The target is 4-hydroxy-4-methyl-2-oxoglutarate aldolase from Pseudomonadota: MKTLPDISDLYPQMLNVSNKRFLRYGKSNTLLNGEIETVFCTDDNSLVKSILAEDGRGRILVIDAAGVNHVSMIGDQIAAEAVKNNWQGVVLNGYIRDVKEINDLPISIIAKGSVFKKTEKFGLGKRGAMISFAGLIFKPGYWLYADENNFGISRQKLEF

The starting design is a 93-residue helical minibinder: SNEEKVKELFDEMLELIKEDMSLLEEVGDLYEDVKENIVEAREKKGKVSKLLVDAVSAISEVLEFLDSGEEDWEKAEELVSKAYDASMKAIRN

The two are predicted to dock like this:
């Protein structure tokens, strides 16, 4: 089984690894290996909810909440919907809630931590834009790789 | 101040792009810092507003232009100016 360090050694010029360490939630322990979709939003998870309600096709949603730590972007209901719709995982520059419930779900949610409060739903945010956090650039169609070590991004699918 | 910091970050962004339009990751780091300063300046961390979304979207357009490989300094300068104006509007309102 390839680990993120193994993939990085094979593709040192193509795989860019996060310069931050996030926490991994959810029951899935497998290597994340998927094409991404992006969304920017803070204090408003309307777009997160609507995107994860679409057919995920095994993709990974990258959510930039600008690290906001007073409200959560994903709770157990949104996470369960993502499972139902075949999303492989989520990488969130922000916070979740309902950790116990999420950890029973067959999904991987990589986030900065957990908080108690949920956000408003005003329909604000931007889907599909190029975004940046943790020293990485994210664009729809890029490929994300993650294990218990860290996560990384490549502009194209890597073979290993 | 957040306003002064954002002005410095945009000045640095213009200098980086003028020197080498292939410095996407370096400009991305400045994007991350600008975004954080705007969020902080709005007195409630992470409060979403149309002004914040517009500012972040305008900065993303700079990144997308640099990613395109096009070497058009005048267009890059125009996009950076648009992003600066949107960022200042978001900080001030």
């Amino acid at each position: 089984m390839k680990t993120l360090p193994d993939i990085s050694d094979l593709y040192p010029q193509m795989l860019n690894v996060s310069n931050k360490r996030f926490l991994r939630y959810g029951k899935s322990n497998t290597l994340l290996n998927g094409e991404i979709e992006t969304v920017f939003c803070t204090d408003d998870n309307s777009l997160v909810k609507s995107i994860l309600a679409e057919d995920g096709r095994g993709r990974i949603l990258v959510i930039d909440a600008a690290g906001v730590n007073h409200v959560s972007m994903i709770g157990d209901q949104i996470a369960a919907e993502a499972v139902k719709n075949n999303w492989q995982g989520v990488v969130l520059n922000g916070y979740i809630r309902d950790v116990k419930e999420i950890n029973d779900l067959p999904i991987s949610i990589i986030a900065k931590g957990s908080v108690f409060k949920k956000t408003e739903k005003f329909g604000l945010g931007k889907r599909g834009a190029m975004i940046s956090f943790a020293g990485l650039i994210f664009k729809p169609g890029y490929w994300l790789y993650a294990d218990e070590n860290n996560f990384g991004i490549s502009r194209q699918k890597l073979e290993f | 101040s957040n306003e002064e910091k954002v002005k410095e970050l945009f000045d640095e962004m213009l200098e980086l792009i003028k020197e080498d339009m292939s410095l996407l990751e370096e400009v991305g780091d400045l994007y991350e810092d600008v975004k954080e300063n705007i969020v902080e300046a709005r007195e409630k961390k992470g409060k979403v507003s149309k002004l914040l979304v517009d500012a972040v979207s305008a900065i993303s357009e700079v990144l997308e232009f640099l990613d395109s490989g096009e070497e058009d300094w005048e267009k890059a300068e125009e996009l950076v100016s648009k992003a600066y104006d949107a960022s200042m509007k978001a900080i001030r309102n």

The binder's second and third helices lie across target strands carrying F40, D64, I131 to F133 and I137, bordered by loops that include H70, M130 and K139. All structures and binding outcomes here are computed predictions, with nothing measured experimentally.

## Design 1: L24F, E64N

Binder L24 rests on target I137, while E64 touches target M130 and hydrogen-bonds to its backbone. Gain, loss or no change from L24F with E64N?

Essentially no predicted change, so the start remains the working design. F24 also reaches target M130 and R155, while N64 loses the hydrogen bond. The effects may cancel.

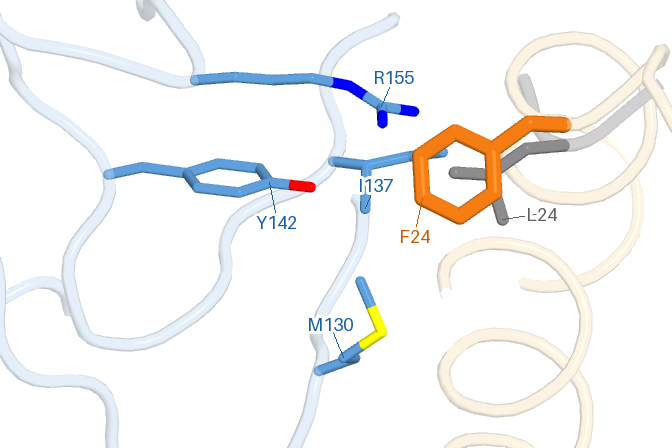
L24F near target M130, I137 and R155, with the old side chain gray, the new one orange and target residues blue. Here and below, any dashes link polar atoms that lie close in one sampled model; the discussion ignores those that don't recur across predictions.

## Design 2: Y31R, K35E

In helix 2, Y31 lies against target I131 and S132, and K35 salt-bridges target D64. Y31R with K35E: keep or toss?

Either, as predicted binding hardly moves; the working design stays. E35 puts a like charge beside target D64, but R31 takes over the salt bridge, which probably compensates.

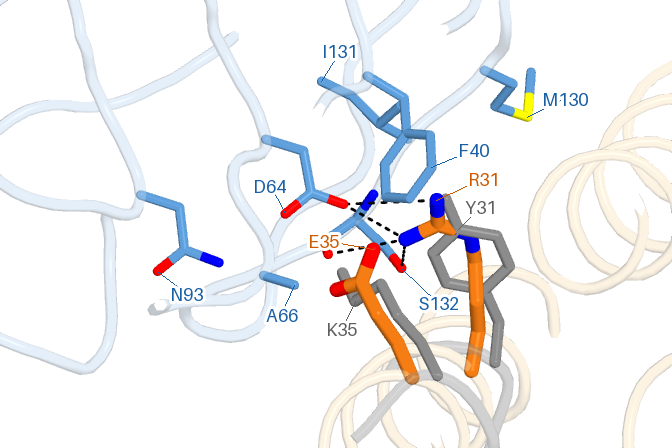
Y31R and K35E near target F40, D64 and S132.

## Design 3: V39P, K50G, L52F

Binder V39 grazes target A66 and V68, K50 grazes L124, and L52 meets F40. True or false: V39P, K50G and L52F weaken predicted binding?

True, so they are dropped. F52 spreads onto target T42 and A66, while binder K35 loses some packing. Crowding may contribute, as may placing proline and glycine in helices.

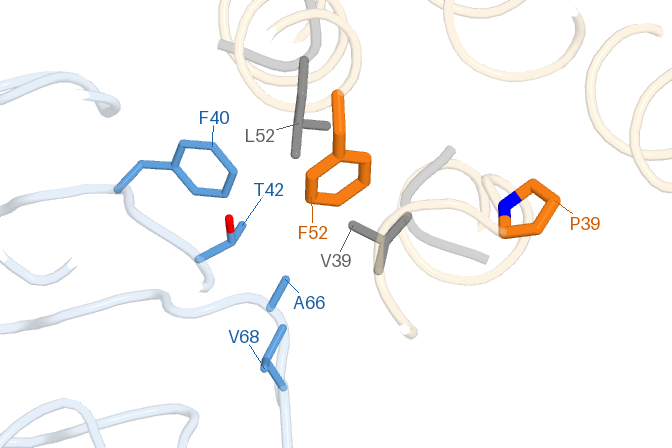
L52F and V39P near target F40, T42 and A66.

## Design 4: E32R, E43L, L52A

Binder E32 contacts target F133 and the A134 backbone, E43 has no steady partner, and L52 meets F40. Gain, loss or no change from E32R, E43L and L52A?

A predicted gain, making this the working design. R32 hydrogen-bonds to target S132, L43 settles against H70, and A52 lets go of F40. Leucine's new nonpolar contact plausibly helps, though no change is isolated.

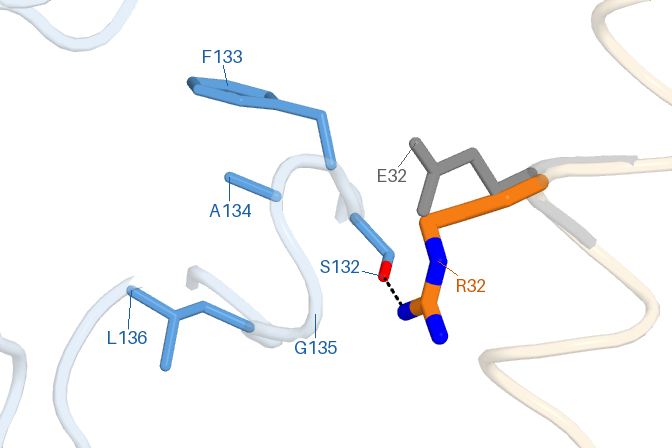
E32R near target S132, F133 and G135.

## Design 5: R32E, V39I

Binder R32 lies along target S132, F133 and G135, and V39 touches T42 and A66. R32E with V39I: keep or toss?

Either; modelled binding is similar, and the working design stands. E32 hydrogen-bonds to target S132 and the A134 and G135 backbones, suggesting this spot accepts either charge.

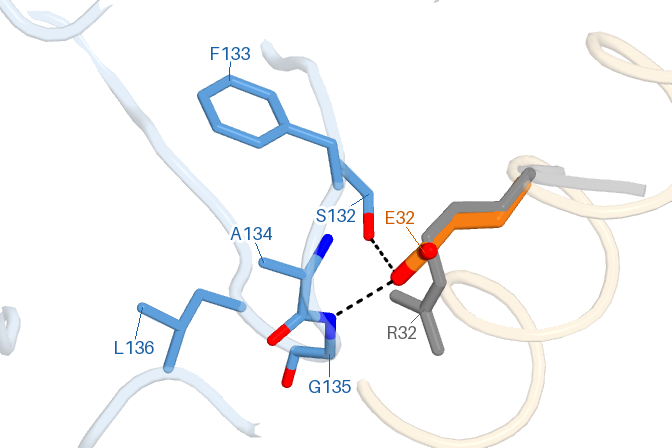
R32E near target S132, A134 and G135.

## Design 6: R32Q, L43N

Binder R32 hydrogen-bonds to target S132, and L43 leans on H70. True or false: R32Q with L43N loosens predicted binding?

True, by a wide margin, and both are discarded. Q32 keeps the hydrogen bond, but N43 only skims target H70, making lost leucine packing the likelier cause.

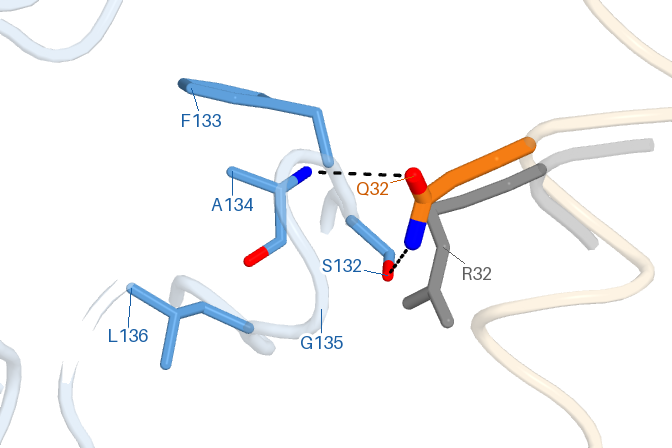
R32Q near target S132, F133 and A134.

## Design 7: L24D, V53A

Binder L24 covers target I137, and V53 sits against G125. Gain, loss or no change from L24D with V53A?

A large predicted loss, so neither stays. A53 still meets target G125, but D24 scarcely reaches I137. A carboxylate probably suits that hydrophobic patch poorly.

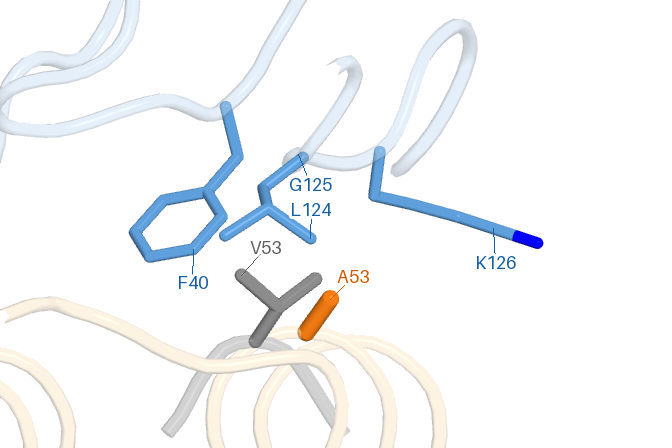
V53A near target F40, L124 and G125.

## Design 8: S60T, D67E

In helix 3, S60 hydrogen-bonds to the target's M130 backbone, and D67 pairs with target K139 and R155. S60T with D67E: keep or toss?

Toss; predicted binding worsens sharply. T60 loses the backbone bond, while E67 keeps target K139 but trades R155 for a hydrogen bond to Y142. The chemistry is conserved, so side-chain shape probably matters.

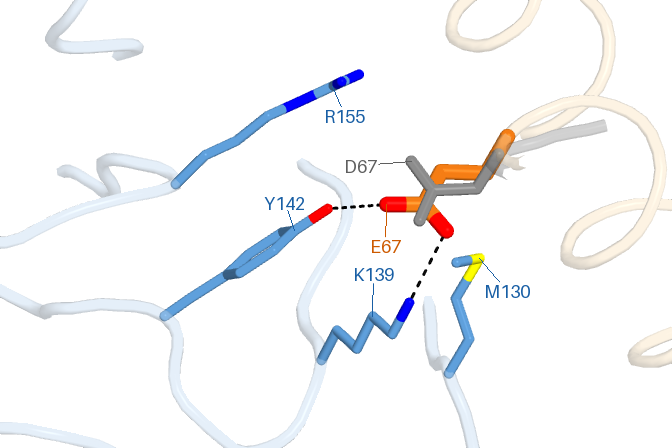
D67E near target K139, Y142 and R155.

## Design 9: L16I, E25D, R32E

Binder L16, in helix 1, has no steady target contact; E25 brushes target G135 and I137, and R32 bonds to S132. True or false: L16I, E25D and R32E weaken predicted binding?

False; it is roughly equal, and the working design holds. E32 again bonds to the target backbone, while the other positions seem too peripheral to matter much.

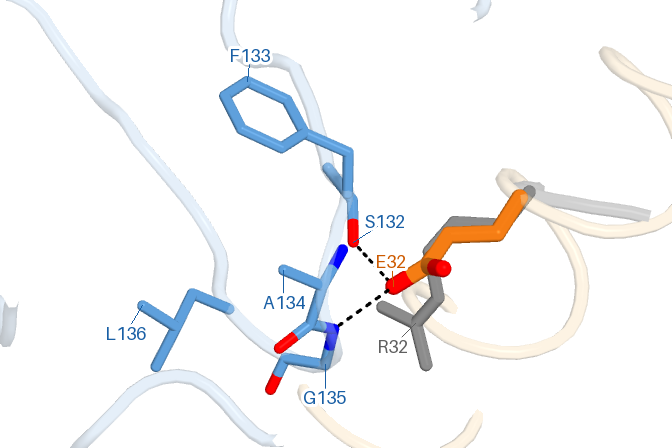
R32E beside target S132 through L136.

## Design 10: Y31M, V56K, S60Y

Binder Y31 contacts target I131 and S132, V56 rests on F40, and S60 bonds to the M130 backbone. Gain, loss or no change from Y31M, V56K and S60Y?

A large predicted loss, and all are dropped. The binder cannot be placed reliably, so its contacts are unknown. A charge beside target F40 and a bulky ring replacing serine are both plausible culprits.

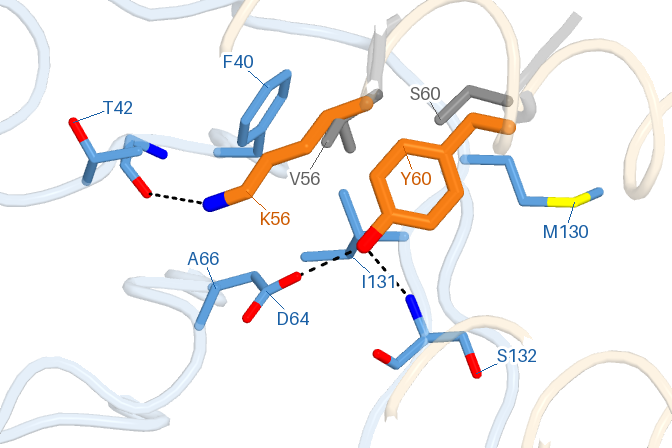
S60Y and V56K with target F40, M130 and I131.

## Design 11: E25K, L43F, K47R

Binder E25 brushes target G135 and I137, L43 meets H70, and loop residue K47 grazes target D43. E25K, L43F and K47R: keep or toss?

Toss; computed binding worsens. F43 adds contacts with target D43 and V68, but binder R32 loses its hold on S132 and F133, which may outweigh them.

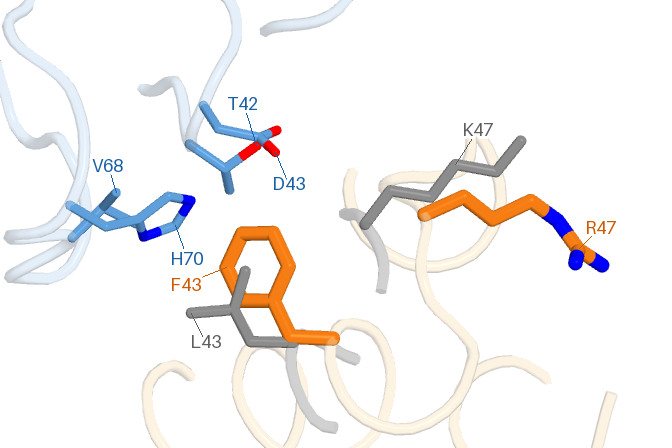
L43F and K47R near target D43, V68 and H70.

## Design 12: L24V, S57E

Binder L24 covers target I137, and S57 just reaches K126. True or false: L24V with S57E is expected to bind less tightly?

True, so the pair is set aside. E57 gains a salt bridge to target K126, yet V24 nearly loses I137. Valine may be too short.

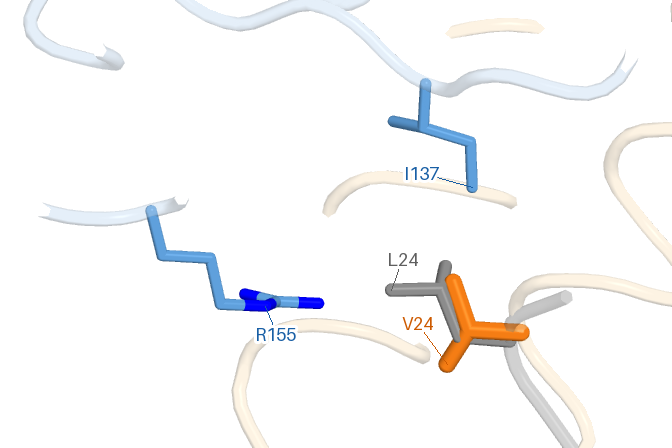
L24V near target I137 and R155.

## Design 13: R32D, S49G

Binder R32 contacts target S132, F133 and G135, while loop residue S49 skims L124. Gain, loss or no change from R32D with S49G?

A predicted gain, and this becomes the working design. D32 still touches target S132 and F133, binder G28 regains a backbone hydrogen bond to S132, and binder K50 settles onto L124. Glycine may ease the turn between helices, but the changes share the credit.

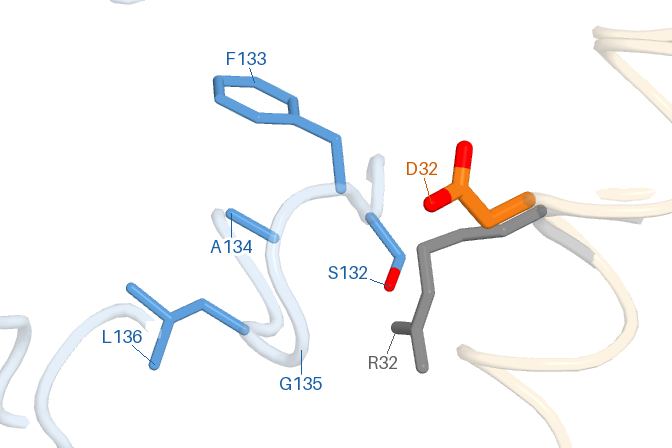
R32D near target S132, F133 and G135.

## Design 14: V39Y, A52S

Binder V39 rests on target A66, and A52 lightly touches F40. V39Y with A52S: keep or toss?

Toss; modelled binding weakens. Y39 adds a hydrogen bond to the target's C41 backbone, but binder K35 slips off F40 and K50 off L124. The larger ring may nudge the helices out of position.

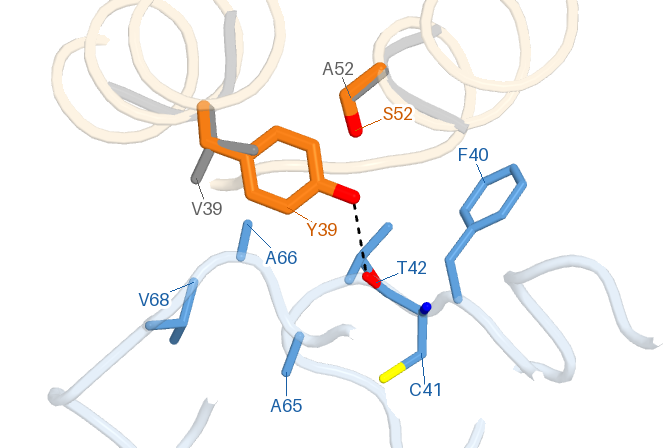
V39Y and A52S near target F40, C41 and A66.

## Design 15: Y31Q, G49S, E64A

Binder Y31 lies on target I131 and S132, G49 skims D43 and L124, and E64 holds M130. True or false: Y31Q, G49S and E64A reduce predicted affinity?

True, and greatly, so none is kept. Q31 and A64 hardly reach the target, and binder K35 loses packing too. Thinning the contacts on both helices probably explains the drop.

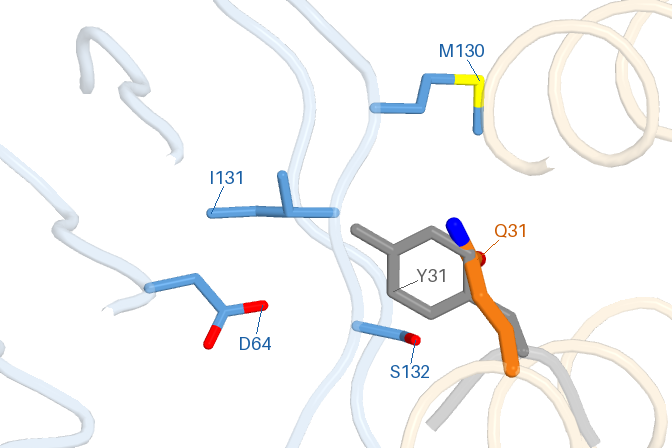
Y31Q near target D64, I131 and S132.

## Design 16: L24I, L63M

Binder L24 touches target I137, and L63 touches M130. Gain, loss or no change from L24I with L63M?

No appreciable predicted change, so the working design stays. I24 keeps target I137 and adds M130, while M63 extends to I131 and S132. The leucines apparently cover this patch well enough already.

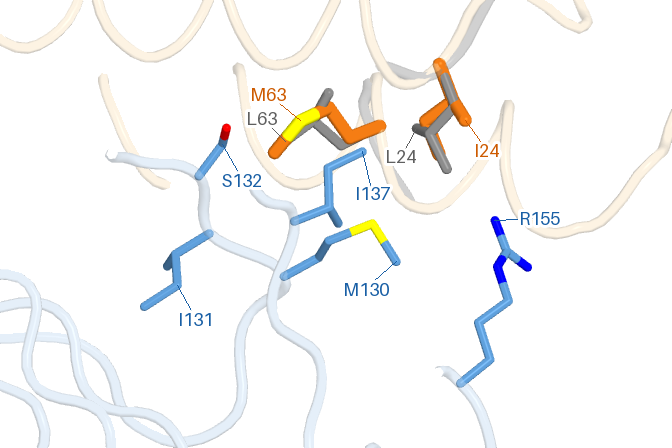
L24I and L63M near target M130, I131 and I137.

## Design 17: V48E, K50L, D67M

Binder V48 sits against target T42 and D43, K50 meets L124, and D67 salt-bridges K139. V48E, K50L and D67M: keep or toss?

Toss; predicted binding is much worse. M67 cannot form the salt bridge, and binder E64 loses its bond to the M130 backbone. E48 shifts to target L124, perhaps repelled by D43. Any of these could contribute.

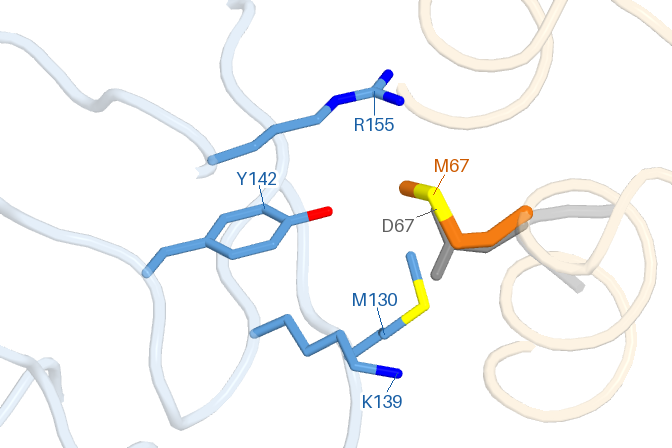
D67M near target M130, K139 and R155.

## What this target wants

The best overall is design 13, predicted to bind far better than the start through E32D, E43L, S49G and L52A: SNEEKVKELFDEMLELIKEDMSLLEEVGDLYDDVKENIVEARLKKGKVGKLAVDAVSAISEVLEFLDSGEEDWEKAEELVSKAYDASMKAIRN

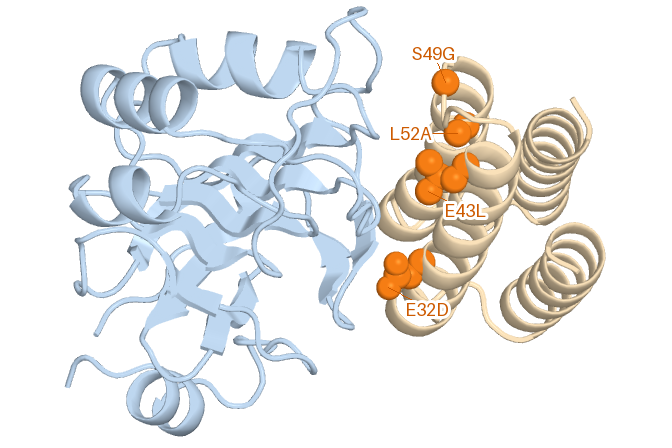
The final complex, with the target pale blue, the binder pale orange and side chains that differ from the start as orange spheres.

Since changes came in groups, preferences at single positions are inferences. On binder helix 2, the predictions favor leucine, isoleucine or phenylalanine at 24 to cover target I137, and leucine at 43 against H70. They also favor a long side chain at 31 against target I131 and a positive charge near D64, supplied by K35 or possibly R31. Position 32 accepts either charge, with aspartate faring best when paired with glycine at 49.

On helix 3, they favor a small alanine at 52, valine at 56 on target F40, and serine at 60 bonding to the M130 backbone. Binder positions 63 and 64 should stay in contact with M130, with aspartate at 67 facing target K139.

The predictions argue against short or charged residues at binder position 24, proline or tyrosine at 39, charges replacing the valines at 48 and 56, and extra bulk at 60. A new hydrogen bond or salt bridge does not appear to pay when existing packing is lost along the way.